Biochemist: A phenylalanine directly follows a proline in a loop of our target, a bacterial DUF2703 domain-containing protein. The binder is an antibody Fv, numbered sequentially along each chain.

Target: MRLEIVWQRLTVGGGTCERCGDTGRSVREAAAELDRQLAPRGIAVRLEEKAVAPFAVAESNRVFLNGRALEDILGAEVLMNGCPSCGELLGAATDCRALRLEGRVYEALPAEFIVRAGLAEAERILAGR

Starting antibody: VH: EVQLVESGGGLVQPGGSLRLSCAASGFTVSNDIVSWVRQAPGKGLEWVSVIDGVGSTAYADSVKGRFTISRHNSKNTLYLQMNSLRAEDTAVYYCARGGFWFDVWGQGTTVTVSS VL: DIVMTQSPSFLSASVGDRVTITCRASQGIGKILAWYQQKPGKAPKLLIYAASKLQSGVPSRFSGSGSGTEFTLTISSLQPEDFATYYCQQFDYDLGPTFGQGTKLEIK

Modelled complex:
Amino acid sequence: MRLEIVWQRLTVGGGTCERCGDTGRSVREAAAELDRQLAPRGIAVRLEEKAVAPFAVAESNRVFLNGRALEDILGAEVLMNGCPSCGELLGAATDCRALRLEGRVYEALPAEFIVRAGLAEAERILAGR
Amino acid sequence: EVQLVESGGGLVQPGGSLRLSCAASGFTVSNDIVSWVRQAPGKGLEWVSVIDGVGSTAYADSVKGRFTISRHNSKNTLYLQMNSLRAEDTAVYYCARGGFWFDVWGQGTTVTVSS
Amino acid sequence: DIVMTQSPSFLSASVGDRVTITCRASQGIGKILAWYQQKPGKAPKLLIYAASKLQSGVPSRFSGSGSGTEFTLTISSLQPEDFATYYCQQFDYDLGPTFGQGTKLEIK
């Protein structure tokens, strides 16, 4: 049984914008924590980091767990707001994704939300649903 | 070491078809941004097509509808299917990695479209 | 389309010279500009990205500057291996990248 985490982000010369970089640290932390909790339960955790090209910047900074969007797993609302760091990379005013969850807006995803989504997906797998 | 190696070039008649391959090593094609860029004899560089890590594709207007970029993930290989070839498609075709700028290039493969 | 115009198209210089190549964009592109070196029969090699950042492994005699519509590549002391054709390149979201027509740098 496997939990596949995909983090996709705008990629420029092997790096990304500041907002995406903060999410990337969270994703790596969350993957390690999920592996620690789920390996004893027979679930292997895999993390793939995928590059998004500039023409598809609206798809930047998304997280999927076994193909399900993190926002759908958690019931979060997707917002678009001003994103200076991607604007600098792209040479144009740019809006980036943010999530509203539990009344707060997060421009970079905290590791705790990614762990929460991963545990929810793991329970789905174990239940056979 | 990161490398890209193109193959599949050759001589083809106008209206014909050809498929180019680009074998990658040192990185995973399905997780990165890879493009085809061509150079006609004695001319400058022209971008042709791109595919990114999530499968999004784009094409130059000059090839749109005739060329298709794709990849085979287990072979770590990028493809360019070229249909309805024209004399102006004659060029050296490079595969290249990068989102805004191309930090890795292959050696190129030559396509000649001539009757 | 964003047209990239290089100046000069041909440049003749001696080893040890300071060389400057100019690239002009038909509209503002911020700092989304790269410079490439290409030798006959070889693939291009990335020199400068983001207008002014030196690619890993490229000698420090190469430098780039500019933003908006005007950009320069400078070679501070020309070496024998620097005789090549140089291209600038911008990136547009909708149209993809476009390259300048090239500047051929020859031995005087």

How do they meet?

Structural biologist: All structures and binding outcomes here are computed predictions, not laboratory measurements. That pair is target P54 and F55. The heavy-chain CDR-H1 and CDR-H2 loops hydrogen-bond along target K50 to A53, CDR-H3 lies against target V12, P54 and L90, and the light chain reaches the last two. Each mutant is compared with the parent sequence, meaning the best design so far.

Biochemist: What does heavy-chain G to I at position 53 do?

Structural biologist: It underperforms in silico by a wide margin. This CDR-H2 glycine forms a backbone hydrogen bond with target A51, whereas the mutant cannot be placed with confidence. A branched side chain may not fit where the backbones approach so closely.

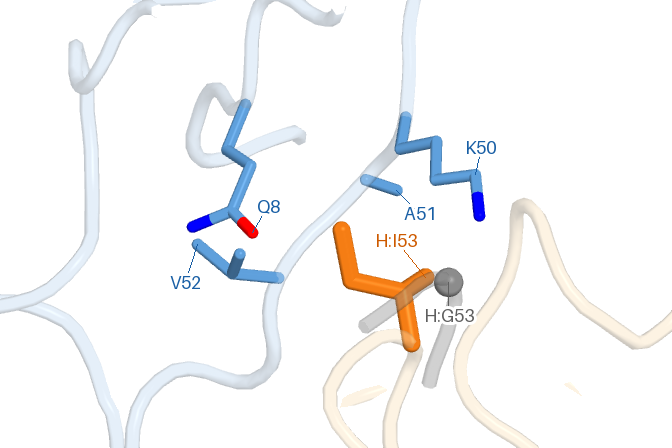
Heavy-chain G to I at position 53 near target K50 and A51, with the old side chain gray, the new one orange and target residues blue. Only one of the repeated predictions is pictured each time, with dashes for its possible hydrogen bonds; the discussion ignores those that don't recur across predictions.

Biochemist: And light-chain I to F at position 32?

Structural biologist: That matches the parent sequence in silico, so it is not kept. The CDR-L1 isoleucine rests on target L90. Phenylalanine adds target G91, but light-chain Y93 loses L90, so the changes may cancel.

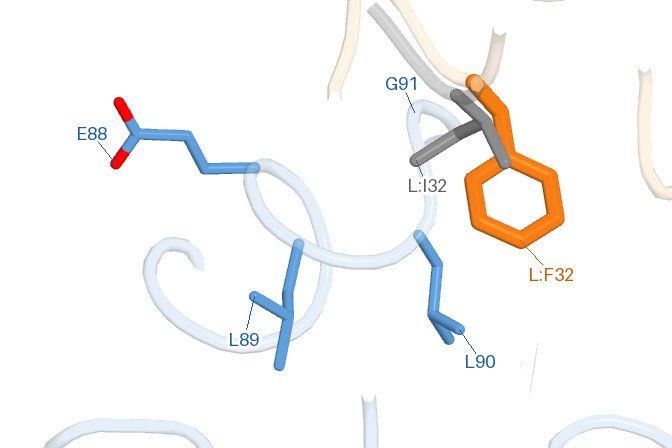
Light-chain I to F at position 32, with target L90 and G91.

Biochemist: Take heavy-chain G to P at position 53 with G to I at position 99.

Structural biologist: The pair badly underperforms in silico. No reliable pose emerges to compare with G53's bond to target A51 or the faint contact of G99, in CDR-H3, with target T11 and P54. Proline restricts the backbone and lacks an amide hydrogen, but either edit could be responsible.

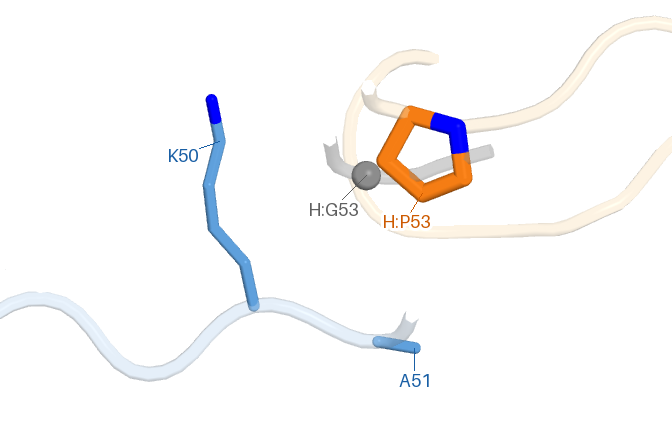
Heavy-chain G to P at position 53, with target K50 and A51.

Biochemist: What about light-chain I to K at position 32?

Structural biologist: Lysine outperforms in silico and enters the parent sequence. It trades target L90 for A92, while heavy-chain F100 loses target V12 and light-chain F91 loses target P54. A flexible, polar-tipped side chain may suit this loop, though the contacts do not explain the gain.

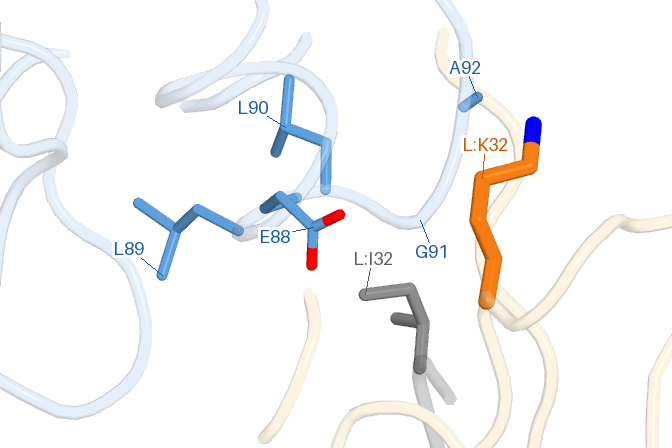
Light-chain I to K at position 32, with target L90, G91 and A92.

Biochemist: How does light-chain Y to H at position 93 fare?

Structural biologist: In silico it is about level, and tyrosine stays. The smaller ring in CDR-L3 keeps target P54 but gives up L90. Heavy-chain N31 gains a hydrogen bond to target E48 and F100 recovers target V12, perhaps compensating.

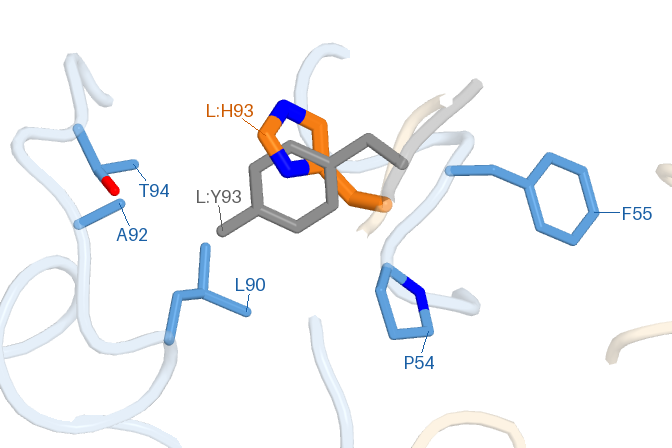
Light-chain Y to H at position 93, with target P54 and L90.

Biochemist: Consider heavy-chain G to D at position 53 with V to I at position 54.

Structural biologist: This mutant underperforms heavily in silico. D53 keeps the backbone bond to target A51 and adds another hydrogen bond there, while I54 adds target E59 to valine's Q8, K50 and V52. However, heavy-chain S30 and N31 lose their bonds to target K50. Aspartate, now against that lysine, may displace them, though the edits are not separated.

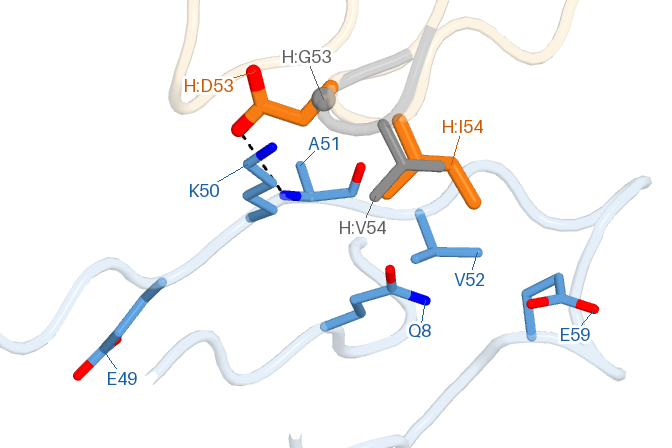
Heavy-chain G to D at position 53 and V to I at position 54, with target Q8, K50, A51 and E59.

Biochemist: And heavy-chain G to W at position 53 with D to S at position 103?

Structural biologist: Again the mutant greatly underperforms in silico. Tryptophan reaches target V6, Q8 and K50, hydrogen-bonding to Q8, but the backbone bond to A51 disappears, as does heavy-chain D52's bond to target A53. In CDR-H3, serine loses aspartate's marginal contact with target G13 and G14. I suspect the large ring pries CDR-H2 away, without excluding a cost from serine.

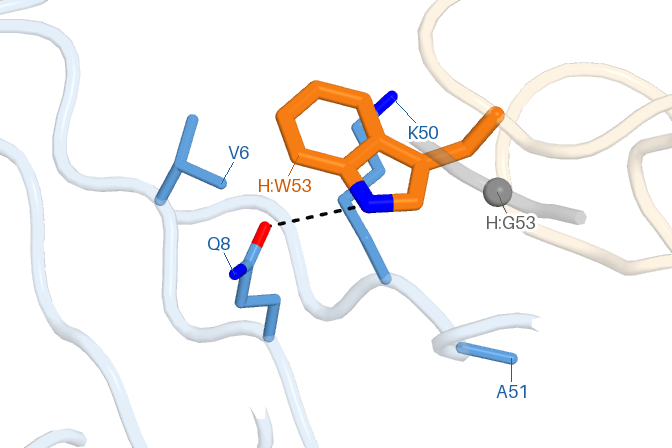
Heavy-chain G to W at position 53, with target V6, Q8, K50 and A51.

Biochemist: What of heavy-chain N to Y at position 31 with V to S at position 54?

Structural biologist: They make little difference in silico and are dropped. Tyrosine keeps the backbone bond to target A51 and hydrogen-bonds to target E48 instead of K50. Serine largely gives up valine's packing on target Q8, K50 and V52. Both edits may be tolerated, or one may offset the other.

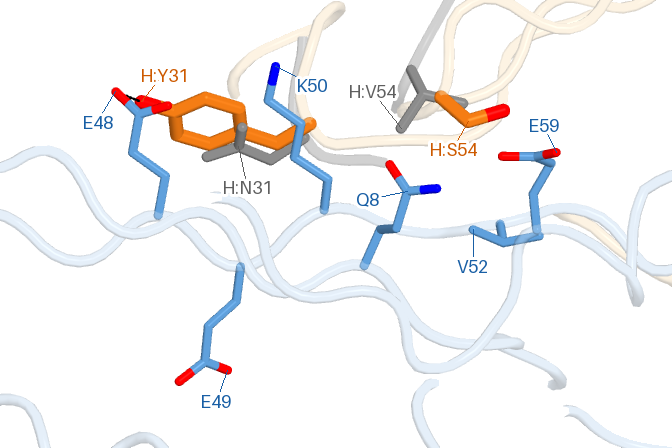
Heavy-chain N to Y at position 31 and V to S at position 54, with target Q8, E48, K50 and V52.

Biochemist: What happens with heavy-chain D to E at position 52?

Structural biologist: It underperforms sharply in silico. Aspartate nestles against target V52 and A53 and hydrogen-bonds to the A53 backbone; with glutamate, the pose is uncertain. The charge is unchanged, so the extra methylene probably misplaces the carboxylate.

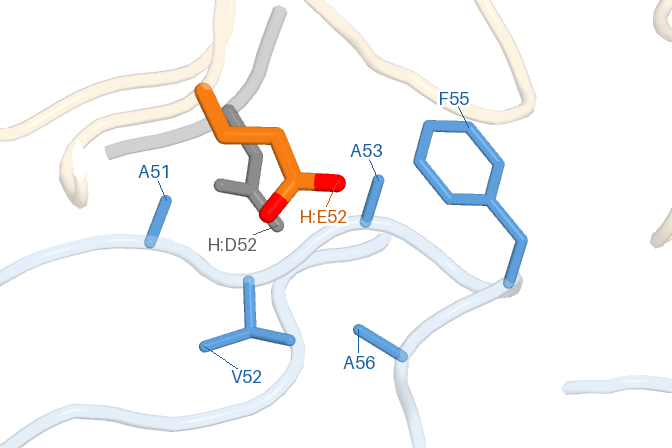
Heavy-chain D to E at position 52, with target V52 and A53.

Biochemist: And light-chain Y to I at position 93?

Structural biologist: This one outperforms in silico and joins the parent sequence. Tyrosine lies against target P54 and L90, whereas isoleucine only grazes those and F55. Heavy-chain F100 regains target V12, but it does so with histidine too. A compact aliphatic group may suit this nonpolar patch, although the contacts leave the reason open.

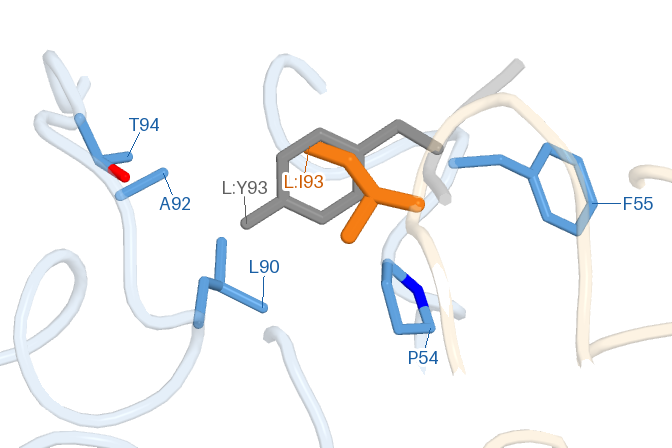
Light-chain Y to I at position 93, with target P54, F55 and L90.

Biochemist: How about heavy-chain F to Y at position 100?

Structural biologist: The two tie in silico, so phenylalanine remains. Tyrosine holds on to target V12 and P54 but loses L90. The hydroxyl seems to offer nothing among these nonpolar side chains.

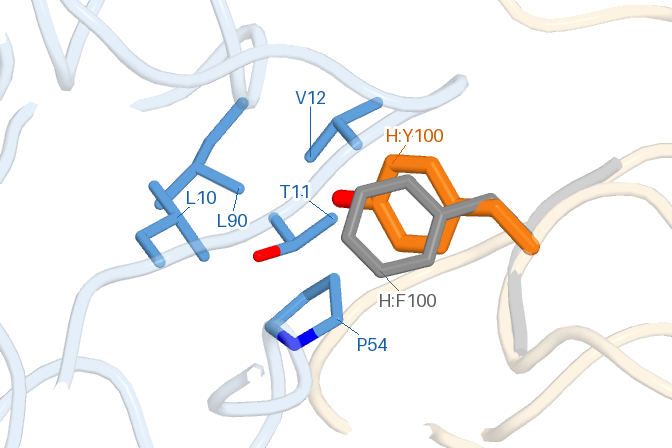
Heavy-chain F to Y at position 100, with target V12, P54 and L90.

Biochemist: Take heavy-chain N to R at position 31 with D to E at position 52.

Structural biologist: Together they underperform severely in silico. The parent sequence bonds to target E48, K50 and A51 through N31 and to target A53 through D52, but this mutant has no dependable pose. Glutamate does that alone, so we learn little about arginine.

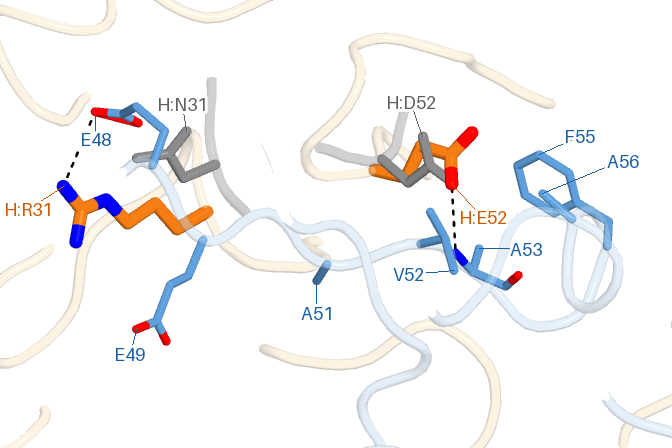
Heavy-chain N to R at position 31 and D to E at position 52, with target E48, A51 and A53.

Biochemist: What does heavy-chain D to K at position 32 do?

Structural biologist: It underperforms in silico and is discarded. Both residues merely brush target A51 from CDR-H1, so contacts give no explanation. Reversing the charge might unsettle the loop or be unfavorable near target K50.

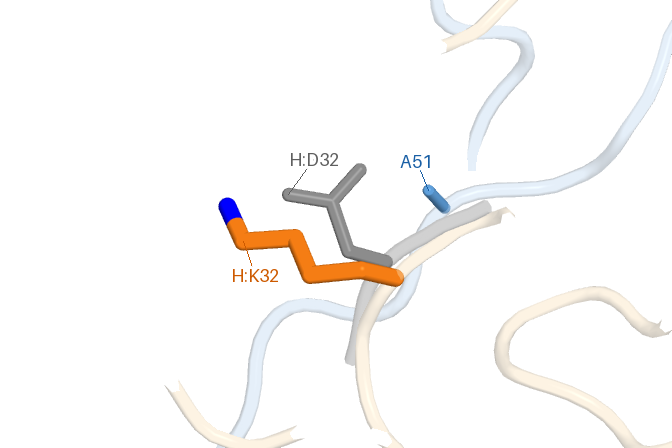
Heavy-chain D to K at position 32, with target A51.

Biochemist: And heavy-chain V to L at position 50?

Structural biologist: Leucine performs comparably in silico, and valine stays. Either aliphatic side chain meets the ring of target F55. Heavy-chain G53 gains a backbone bond to target K50 and light-chain F91 reaches target L90, without evident benefit.

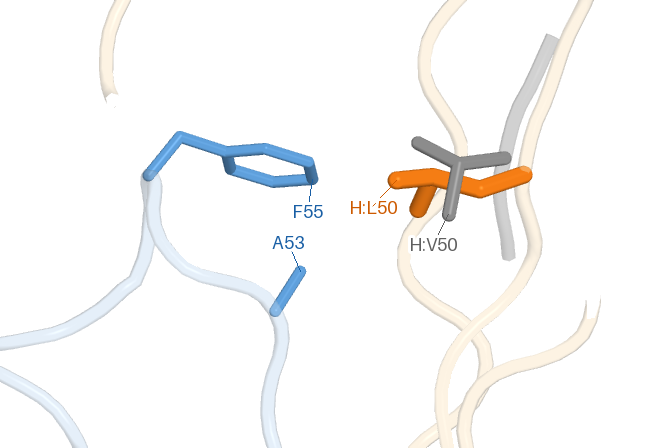
Heavy-chain V to L at position 50, with target A53 and F55.

Biochemist: What about heavy-chain T to I at position 57 with light-chain G to D at position 30?

Structural biologist: The combination outperforms in silico, and both edits enter the parent sequence. Heavy-chain position 57 skims target F55 before and after. Light-chain D30 lies against target A92, where glycine has no lasting contact. Elsewhere, heavy-chain V50 loses target F55 and F100 loses target V12, while the two contacts gained in the previous mutant reappear. Closer engagement by CDR-L1 may help, but neither edit can be credited alone.

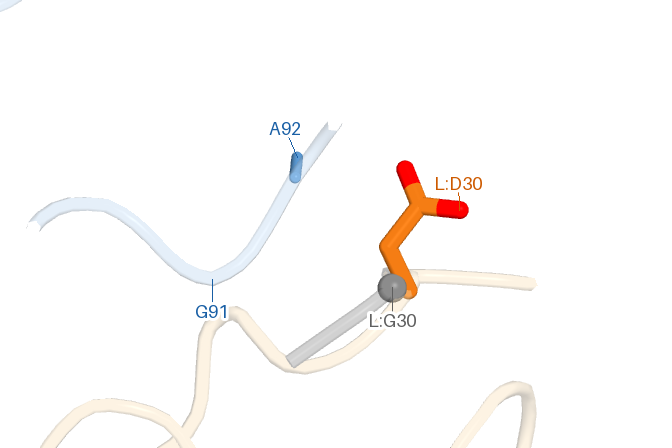
Light-chain G to D at position 30, with target G91 and A92 and the old binder laid onto the new pose.

Biochemist: Consider heavy-chain F to L at position 100 with light-chain A to Q at position 50.

Structural biologist: In silico this is a draw, and neither is retained. Leucine keeps target P54 and exchanges V57 and L90 for V12. In CDR-L2, glutamine stays peripheral like alanine, just brushing target L89. Heavy-chain V50 and W101 gain packing while light-chain D30 and K31 release target A92 and G91, perhaps an even trade.

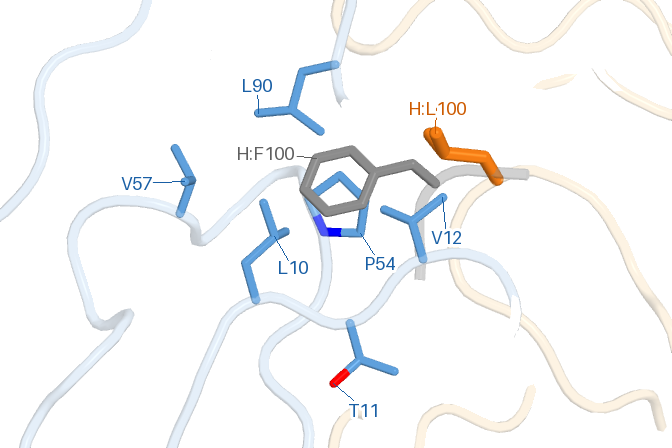
Heavy-chain F to L at position 100, with target V12, P54, V57 and L90.

Biochemist: And heavy-chain G to S at position 53 with light-chain K to L at position 32?

Structural biologist: That mutant underperforms markedly in silico. Serine keeps the backbone bond to target A51, but the hydrogen bonds from heavy-chain positions 30, 31 and 53 to target K50 vanish. Leucine leaves target A92 and hardly meets L90 and G91. The losses at K50 resemble those with D53, suggesting that even serine crowds this spot, though removing lysine may also cost something.

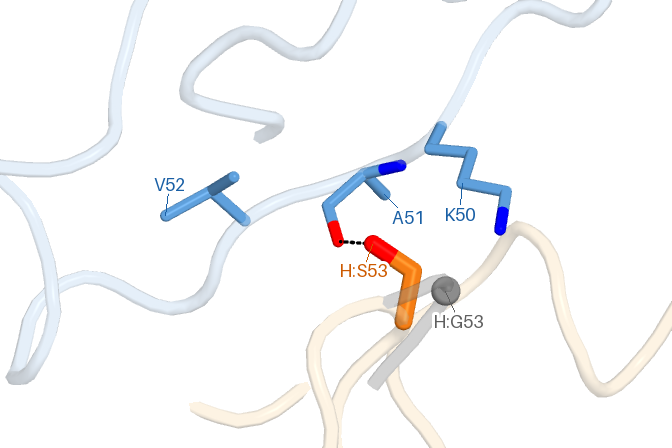
Heavy-chain G to S at position 53, with target K50, A51 and V52.

Biochemist: Which design is best overall?

Structural biologist: It carries heavy-chain T to I at position 57 and three light-chain edits: G to D at position 30, I to K at position 32 and Y to I at position 93. It far outperforms the starting antibody in silico, with a confidently predicted interface.

Final antibody: VH: EVQLVESGGGLVQPGGSLRLSCAASGFTVSNDIVSWVRQAPGKGLEWVSVIDGVGSIAYADSVKGRFTISRHNSKNTLYLQMNSLRAEDTAVYYCARGGFWFDVWGQGTTVTVSS VL: DIVMTQSPSFLSASVGDRVTITCRASQGIDKKLAWYQQKPGKAPKLLIYAASKLQSGVPSRFSGSGSGTEFTLTISSLQPEDFATYYCQQFDIDLGPTFGQGTKLEIK

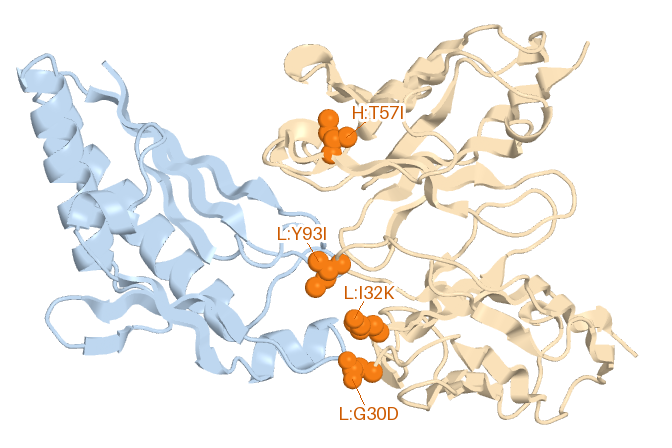
The final complex, with the target pale blue, the binder pale orange and side chains that differ from the start as orange spheres.

Biochemist: So what does this target want from a binder?

Structural biologist: The predictions favor a close, hydrogen-bonded fit along target K50 to A53, supplied by heavy-chain S30, N31, D52 and G53 and flanked by nonpolar I33 and V54. Keep the short aspartate at 52 and glycine at 53, since every mutant replacing either underperforms greatly in silico. Avoid lysine at heavy-chain 32 too.

Target V12, P54, F55 and L90 are met mostly by nonpolar groups: heavy-chain A58, F100 and W101, and light-chain F91 and I93. Heavy-chain positions 50 and 100 tolerate similar side chains, while light-chain 93 favors isoleucine over the rings tried.

At target G91 and A92, the models favor lysine over isoleucine at light-chain 32, accompanied in the best design by D30 and a backbone bond from K31. Light-chain K53 also forms a salt bridge with target E88, although no mutant tests it. Above all, the predictions disfavor gaining contacts at the expense of the heavy chain's close fit.